Side-chain swaps in a minibinder against a PTS EIIA type-4 domain protein

The target is a PTS EIIA type-4 domain-containing protein from Lactobacillaceae, possibly just one domain of it. The site combines nonpolar and polar side chains on several helices with the acidic stretch that ends the chain.

Target sequence: MILVKILLTSHGHLAQGIASGFEFIAGKSDHIMTLELDEKGIGSYCDRLQELLDGETEPVLILADLKGGTPYNESYKYYLAHTEKTRVVSGLNLPMLLELVPQLSDNTTLDEAVQTVLQAGTNGIEVAQDQQDDDDDIEF

Starting binder, 67 residues with two helices: MSPAERRLLELRYDELRGFYRGSTRSLRRQIRASGLGEAEKAERFAALERQVERRRVVLARPAAPLQ

The two are predicted to dock like this:
């Protein structure tokens, strides 16, 4: 059984904040890991990132807060050395997790997980509009 | 389960349902508004219906334990 793991990585406490919001709504998940760049600096972050990813045997989808930031750039460097094991997506947000994590299965590939978070993350960003009655709302 | 825990569980399911409904509505709008041909749109709608079913399966599972 192979289950994709999710690494949330960010400047400061954003990754833990996103994980907390997810867990509030959907419950705790063993699939989510966090790693935060903090006051200990970039060297400490790089060492912790390397140790975490090297210790993980499952595929890892890495969701970084900002494209071009240290969490993203160091994750991308790891990806270039481990292209079958990891993927990196920027723009970490709560909709990504709410769509992906509850639907993970042993059939979920990294590339499918990437497509899921790209769709959910972008679809979750919307300008509030005049409310319309939508007669075709799907019941859940 | 305590009354407080039950209220939280109910809130969590309601929030997840709200997210699924809103997300599904947005995806339908995107497919309708796309420049895709009718055959491609039909394929996208079929994929969305499968995604909706997966969301229903998630909601039918027992709630994950609180920490």
């Amino acid at each position: 059984m192979i289950l994709v793991k999710i690494l949330l990585t960010s400047h400061g406490h954003l990754a833990q904040g996103i994980a907390s919001g997810f867990e509030f709504i959907a419950g705790k998940s063993d699939h989510i890991m966090t790693l935060e760049l903090d006051e200990k600096g970039i060297g400490s972050y790089c060492d912790r990132l390397q140790e975490l990813l090297d210790g993980e045997t499952e595929p890892v989808l890495i969701l970084a807060d900002l494209k071009g930031g240290t969490p993203y750039n160091e994750s991308y460097k790891y990806y270039l050395a481990h292209t079958e094991k990891t993927r990196v997506v920027s723009g970490l947000n709560l909709p990504m997790l709410l769509e992906l994590v509850p639907q993970l299965s042993d059939n979920t590939t990294l590339d499918e997980a990437v497509q899921t978070v790209l769709q959910a993350g972008t679809n979750g960003i919307e300008v509030a509009q005049d409310q319309q009655d939508d007669d075709d709302d799907i019941e859940f | 389960m305590s009354p407080a825990e039950r209220r939280l569980l109910e809130l969590r399911y309601d929030e997840l349902r709200g997210f699924y409904r809103g997300s599904t509505r947005s995806l339908r709008r995107q497919i309708r508004a796309s420049g895709l041909g009718e055959a491609e749109k039909a394929e996208r709608f079929a994929a969305l219906e499968r995604q909706v079913e997966r969301r229903r399966v998630v909601l039918a599972r027992p709630a994950a334990p609180l920490q």

All structures here are computed rather than measured, as is every verdict on whether a swap strengthens, weakens or preserves binding. Each trial is made on the best design so far, the working design, and compared with it.

Trial 1. R56P replaces an arginine in the binder's second helix. Its contacts are unknown, because the starting design cannot be placed reliably on the target. With this swap, predicted association seems to deteriorate. The placement stays uncertain, but proline lacks a backbone NH and may disturb the helix.

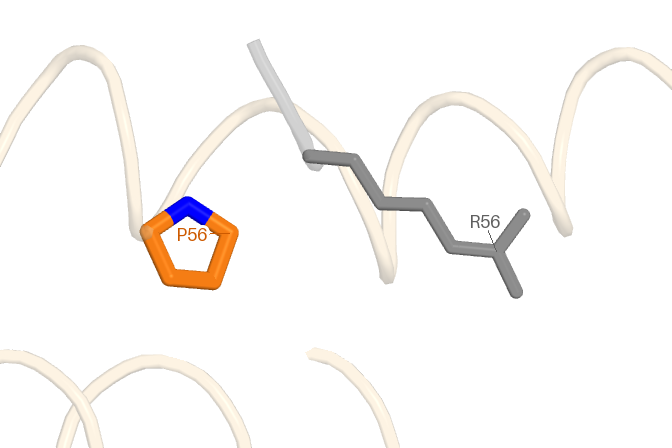
R56P, with the old side chain in gray and the new in orange; target residues, otherwise blue, are too distant to be drawn. The close-ups each come from a single predicted structure, whose polar contacts are dashed; the text follows the consensus of the predictions, so the two can differ.

Trial 2. D14E lengthens an acidic side chain in the binder's first helix, with no known partner. Modelled binding is on par with that of the working design. There is still no dependable pose, and the swap is left behind.

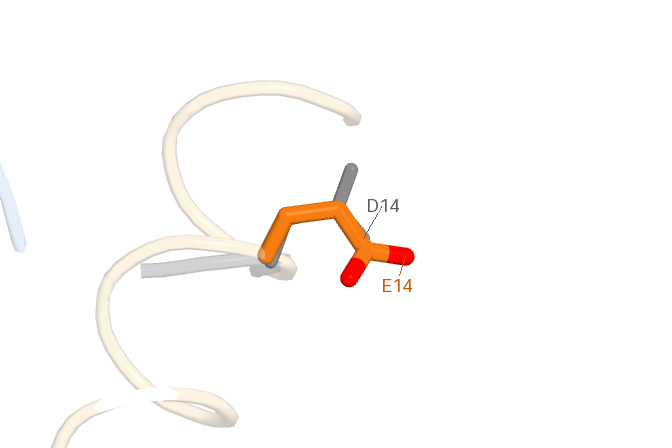
D14E, with no target residue near enough to show.

Trial 3. P65Q removes a proline near the end of the binder's second helix, again without assignable contacts. Predicted affinity is maintained. The binder remains unplaced, so contacts offer no explanation, and Pro65 stays.

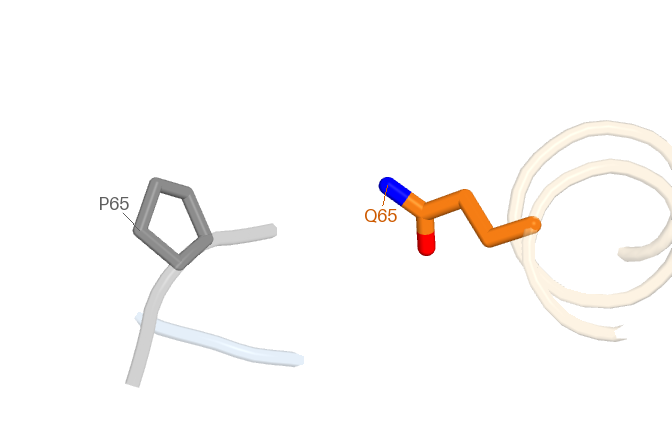
P65Q, with the old binder overlaid on the new pose and no target residue in range.

Trial 4. F19R trades a ring on the binder's first helix, its partners undetermined, for a positive charge. The mutant's computed binding is diminished. No trustworthy pose emerges, so the loss of useful nonpolar surface is only a guess.

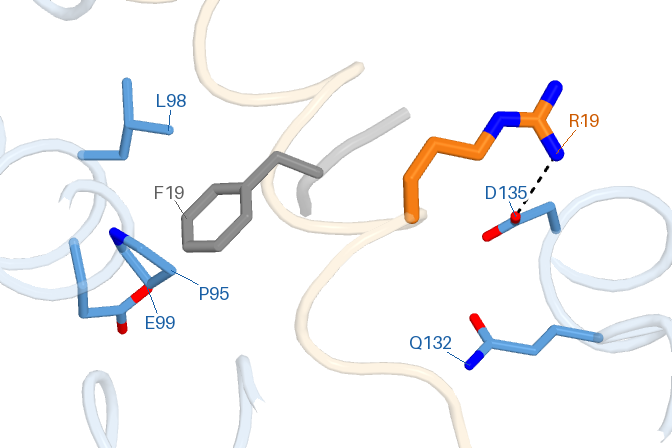
F19R beside target Pro95, Leu98, Glu99, Gln132 and Asp135.

Trial 5. R55Y puts tyrosine on the binder's second helix, replacing an arginine whose contacts are unresolved. The swap is predicted to make the binder superior to the working design, and it is carried forward. The complex now has a credible pose, in which Tyr55 hydrogen-bonds to target Glu99 and lies against both Glu99 and Phe140. A rigid ring with a polar tip plausibly suits this pairing of acidic and aromatic neighbours.

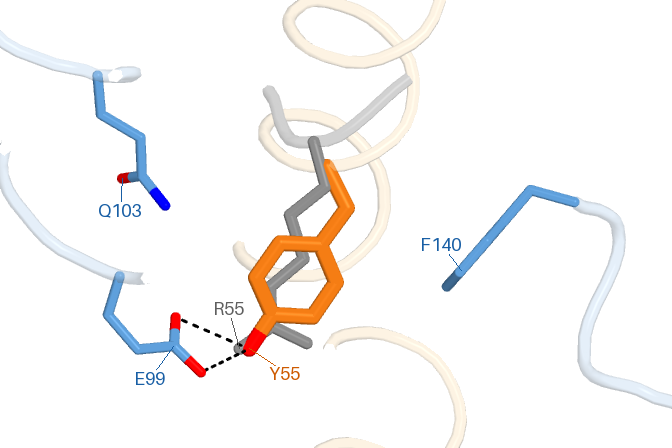
R55Y with target Glu99, Gln103 and Phe140.

Trial 6. Y20R replaces a first-helix tyrosine that hydrogen-bonds to the backbone of target Leu98 and rests on Phe140. With this swap, modelled association seems to weaken. The binder loses its defined pose, suggesting that flexible arginine cannot stand in for the ring and its hydroxyl.

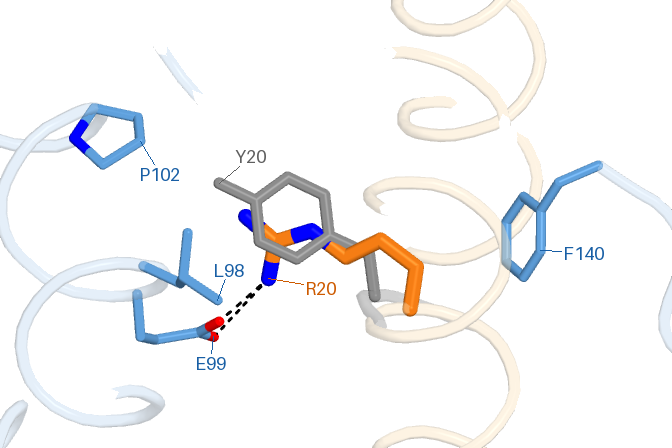
Y20R with target Leu98, Glu99, Pro102 and Phe140.

Trial 7. R21L changes a first-helix arginine that lies against target Ile138 and Phe140 and hydrogen-bonds to their backbones. Predicted binding is about level with the working design, which keeps Arg21. Leucine still touches Ile138. Binder Arg17 loses its bond to the Phe140 backbone and binder Leu8 leaves target Phe24, while binder Arg56 gains a bond to the backbone of target Glu139. The retained packing and new bond may offset the losses.

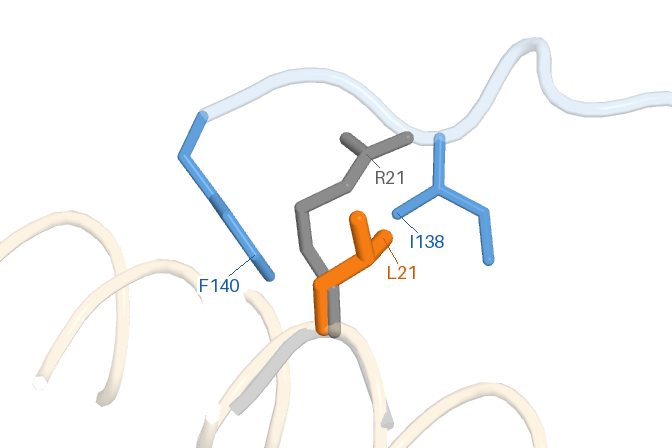
R21L next to target Ile138 and Phe140.

Trial 8. L27D introduces an acid where a first-helix leucine meets target Gln119 and Asn123. Expected affinity worsens. The variant has no reliable placement, perhaps because a short carboxylate is costly to strip of water and unwelcome near an acidic surface.

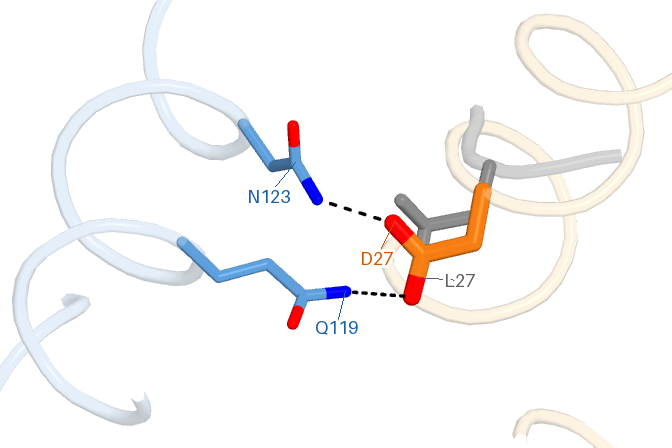
L27D with target Gln119 and Asn123.

Trial 9. R21E reverses the charge of the binder arginine that holds target Ile138 and Phe140. The mutant's predicted binding is reduced, and its pose becomes uncertain. Since leucine is tolerated here, repulsion from the target's acidic tail is a likelier cause than the missing arginine.

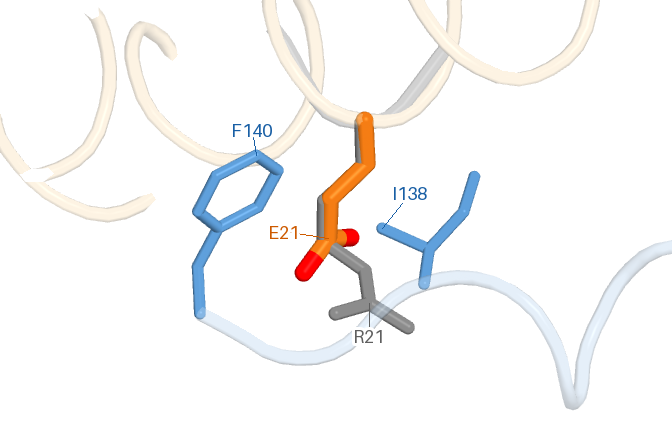
R21E next to target Ile138 and Phe140.

Trial 10. R28V shortens a first-helix residue that leans on target Asp137 and hydrogen-bonds to its backbone. In computed binding, this leaves the binder roughly equal to the working design, and the swap is not kept. Valine makes no persistent contact with the target, so the arginine's interactions appear dispensable.

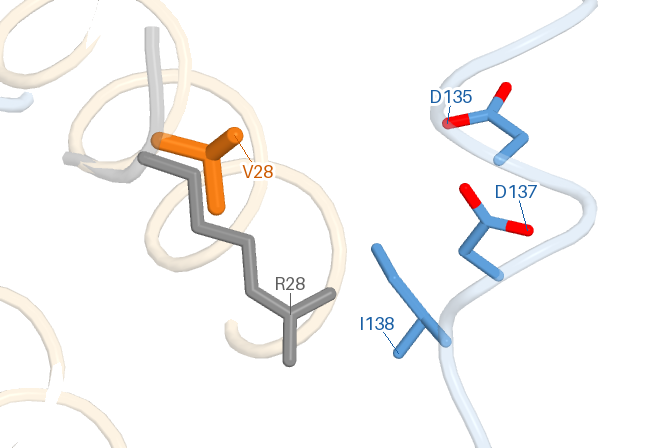
R28V with target Asp135, Asp137 and Ile138.

Trial 11. L27R gives a positive charge to the binder position that meets target Gln119 and Asn123. With this swap, predicted association seems to hold, and Leu27 stays. Arginine only grazes those two residues. Close packing here therefore looks optional, and aspartate's penalty may come mainly from its negative charge.

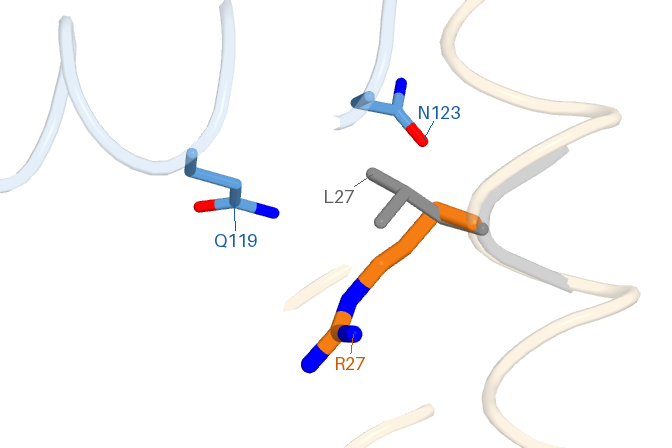
L27R with target Gln119 and Asn123.

Trial 12. R12Y replaces a first-helix arginine that hydrogen-bonds to the backbone of target Phe24 and contacts Ile25. Modelled binding is far worse than that of the working design. No dependable pose remains. Arginine can offer several hydrogen-bond donors to backbone carbonyls, an arrangement tyrosine probably cannot reproduce.

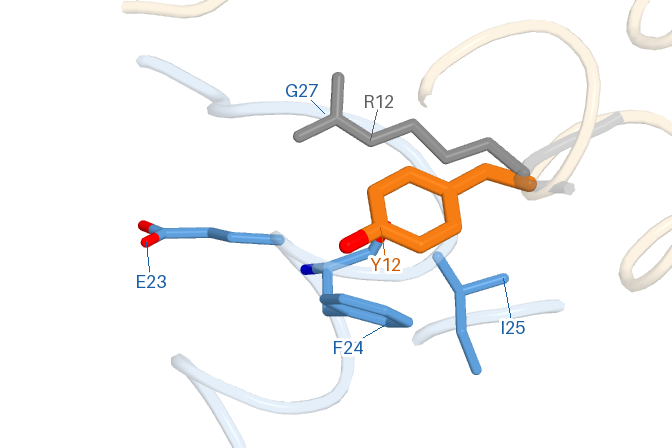
R12Y overlaid on the earlier pose, with target Glu23, Phe24, Ile25 and Gly27.

Trial 13. P62Y replaces a second-helix proline that has no lasting contact with the target. Predicted affinity improves, and the swap joins R55Y in the working design. Tyr62 sits against target Ala26 and hydrogen-bonds to its backbone. Binder Arg12 gains a bond to the backbone of target Glu23, although binder Leu8 leaves target Phe24. The added bonds likely help, and removing proline may also steady the helix.

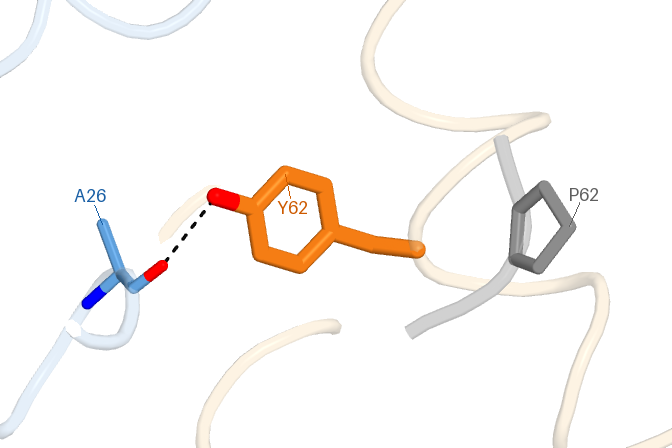
P62Y beside target Ala26, with the old binder overlaid on the new pose.

Trial 14. E15L changes a first-helix glutamate that only brushes target Ile25. The mutant's computed binding is greatly enhanced, making the working design R55Y+P62Y+E15L. Leu15 now nestles against Ile25. The likely benefit is twofold: a nonpolar target residue gets a matching partner, and the binder sheds a charge that is costly to bury.

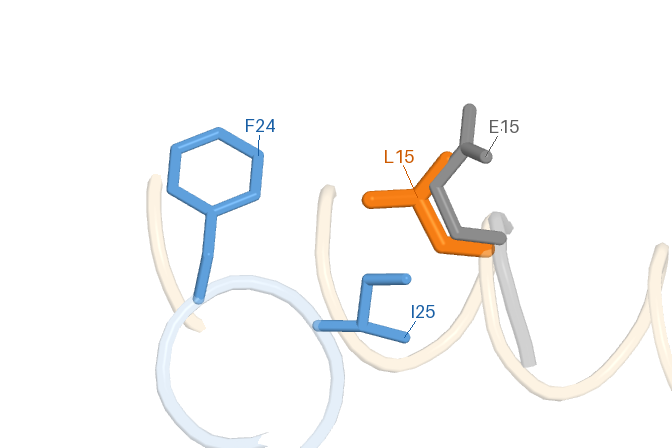
E15L with target Phe24 and Ile25.

Trial 15. F19W enlarges the binder ring that, in the current pose, rests on target Pro95, Leu98 and Glu99. The swap is predicted to make the binder inferior to the working design. Tryptophan keeps Pro95 and Leu98 but exchanges Glu99 for Gly124. Binder Gln51 gains a bond to Glu99, while binder Ser23 loses its bonds to target Glu99 and Asn123, and binder Arg25 stops packing against target Gln131. The extra bulk probably displaces neighbouring contacts.

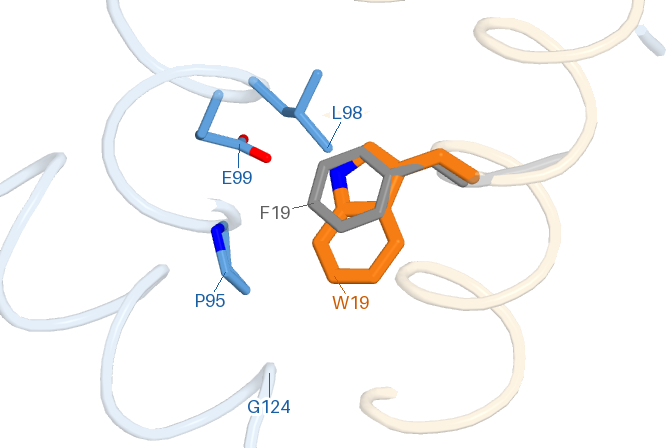
F19W among target Pro95, Leu98, Glu99 and Gly124.

Trial 16. R12F removes the binder arginine that now bonds to the backbones of target Glu23 and Phe24 and touches Ile25 and Gly27. With this swap, modelled association seems to deteriorate sharply. The pose is again unresolved. Both aromatic replacements cost heavily, which supports the idea that this spot needs arginine's reach and hydrogen-bond donors.

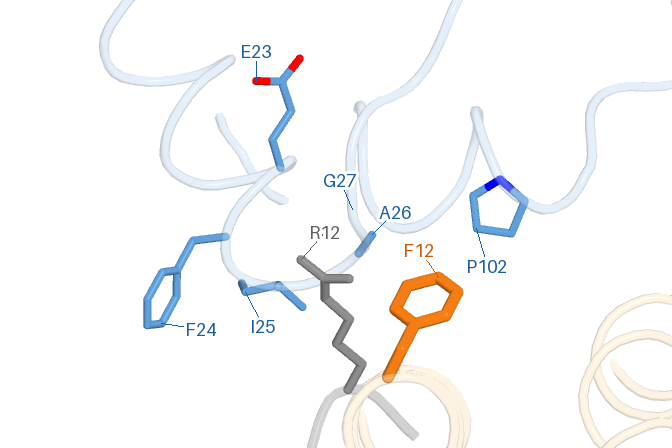
R12F with target Glu23 through Gly27, and Pro102.

Trial 17. Y20W alters the binder tyrosine that bonds to the backbone of target Leu98 and now contacts Glu99 and Phe140. Predicted binding falls below that of the working design. Tryptophan retains the bond and Phe140, but touches Pro102 instead of Glu99. Target Gln103 packs against binder Tyr55 in place of Arg54, binder Arg32 loses its salt bridge to target Asp134, and binder Arg25 loses its packing with target Gln131. The larger ring may shift the fit enough to loosen the tail.

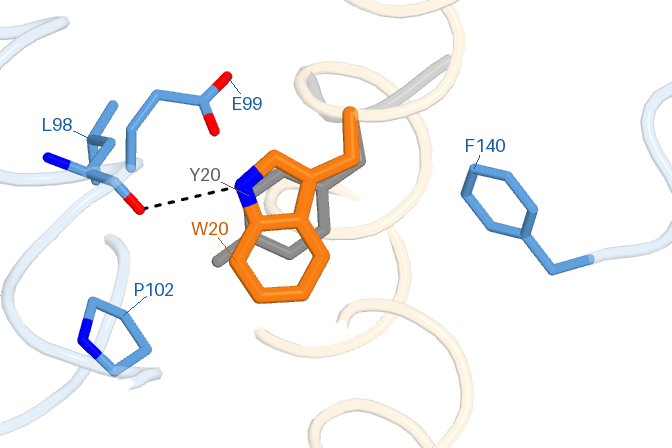
Y20W with target Leu98, Glu99, Pro102 and Phe140.

Trial 18. F19I puts a smaller, branched side chain in place of the binder ring on target Pro95, Leu98 and Glu99. Expected affinity worsens. Isoleucine leaves that patch for target Ile25. Binder Gln51 bonds to Glu99 instead of binder Ser23, and binder Leu11 and Arg25 lose their packing with target Phe24 and Gln131, respectively. Together with the arginine and tryptophan results, this suggests a spot shaped for phenylalanine.

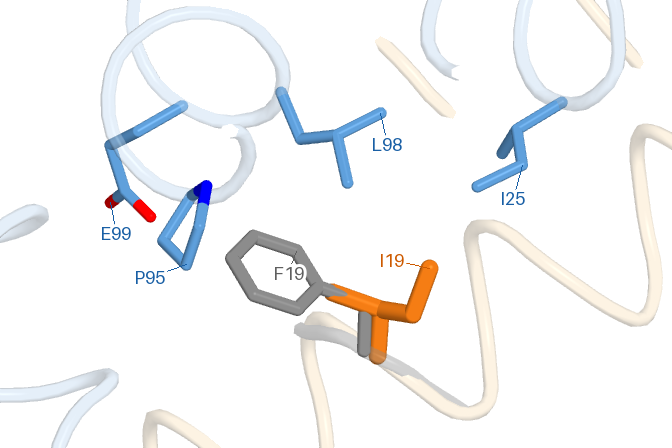
F19I with target Ile25, Pro95, Leu98 and Glu99.

Trial 19. S23R replaces a first-helix serine that hydrogen-bonds to target Glu99 and, through its own backbone, to Asn123. The mutant's predicted binding is diminished. Arginine forms a salt bridge with Glu99, lies against Asn123 and bonds to its backbone. However, binder Ser26 loses its bond to Asn123, and binder Leu16 and Arg25 lose their packing with target Ile25 and Gln131, respectively. Making room for the long side chain apparently costs more than the salt bridge returns.

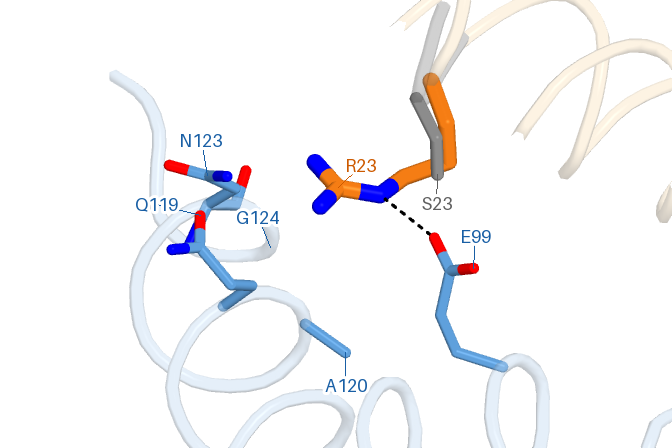
S23R with target Glu99, Gln119, Ala120, Asn123 and Gly124.

The best design overall is R55Y+P62Y+E15L, which has a confidently modelled interface and is predicted to bind far better than the start.

Final sequence: MSPAERRLLELRYDLLRGFYRGSTRSLRRQIRASGLGEAEKAERFAALERQVERYRVVLARYAAPLQ

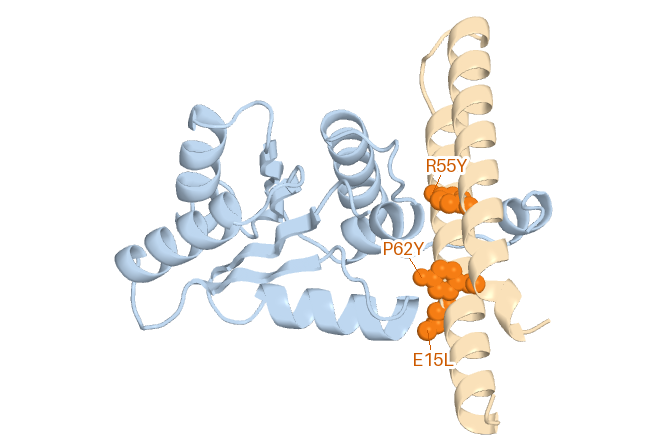
The final complex, with the target in pale blue, the binder in pale orange and the changed side chains as orange spheres.

What the predictions favor is a binder that covers the target's nonpolar patches and hydrogen-bonds to its exposed backbone. Around target Glu23 to Gly27, that means arginine at binder position 12, leucine at 15 and tyrosine at 62. Around target Pro95, Leu98, Glu99 and Phe140, it means phenylalanine at 19, tyrosines at 20 and 55, and a small polar serine at 23. Binder Arg25, Arg29 and Arg32 form salt bridges with the target's acidic end, though no trial tests them.

Binder positions 21, 27 and 28 are more forgiving, accepting leucine, arginine and valine, respectively. The predictions argue against acids at 15, 21 and 27, aromatics at 12, tryptophan or arginine at 19 and 20, isoleucine at 19, arginine at 23 and proline at 56.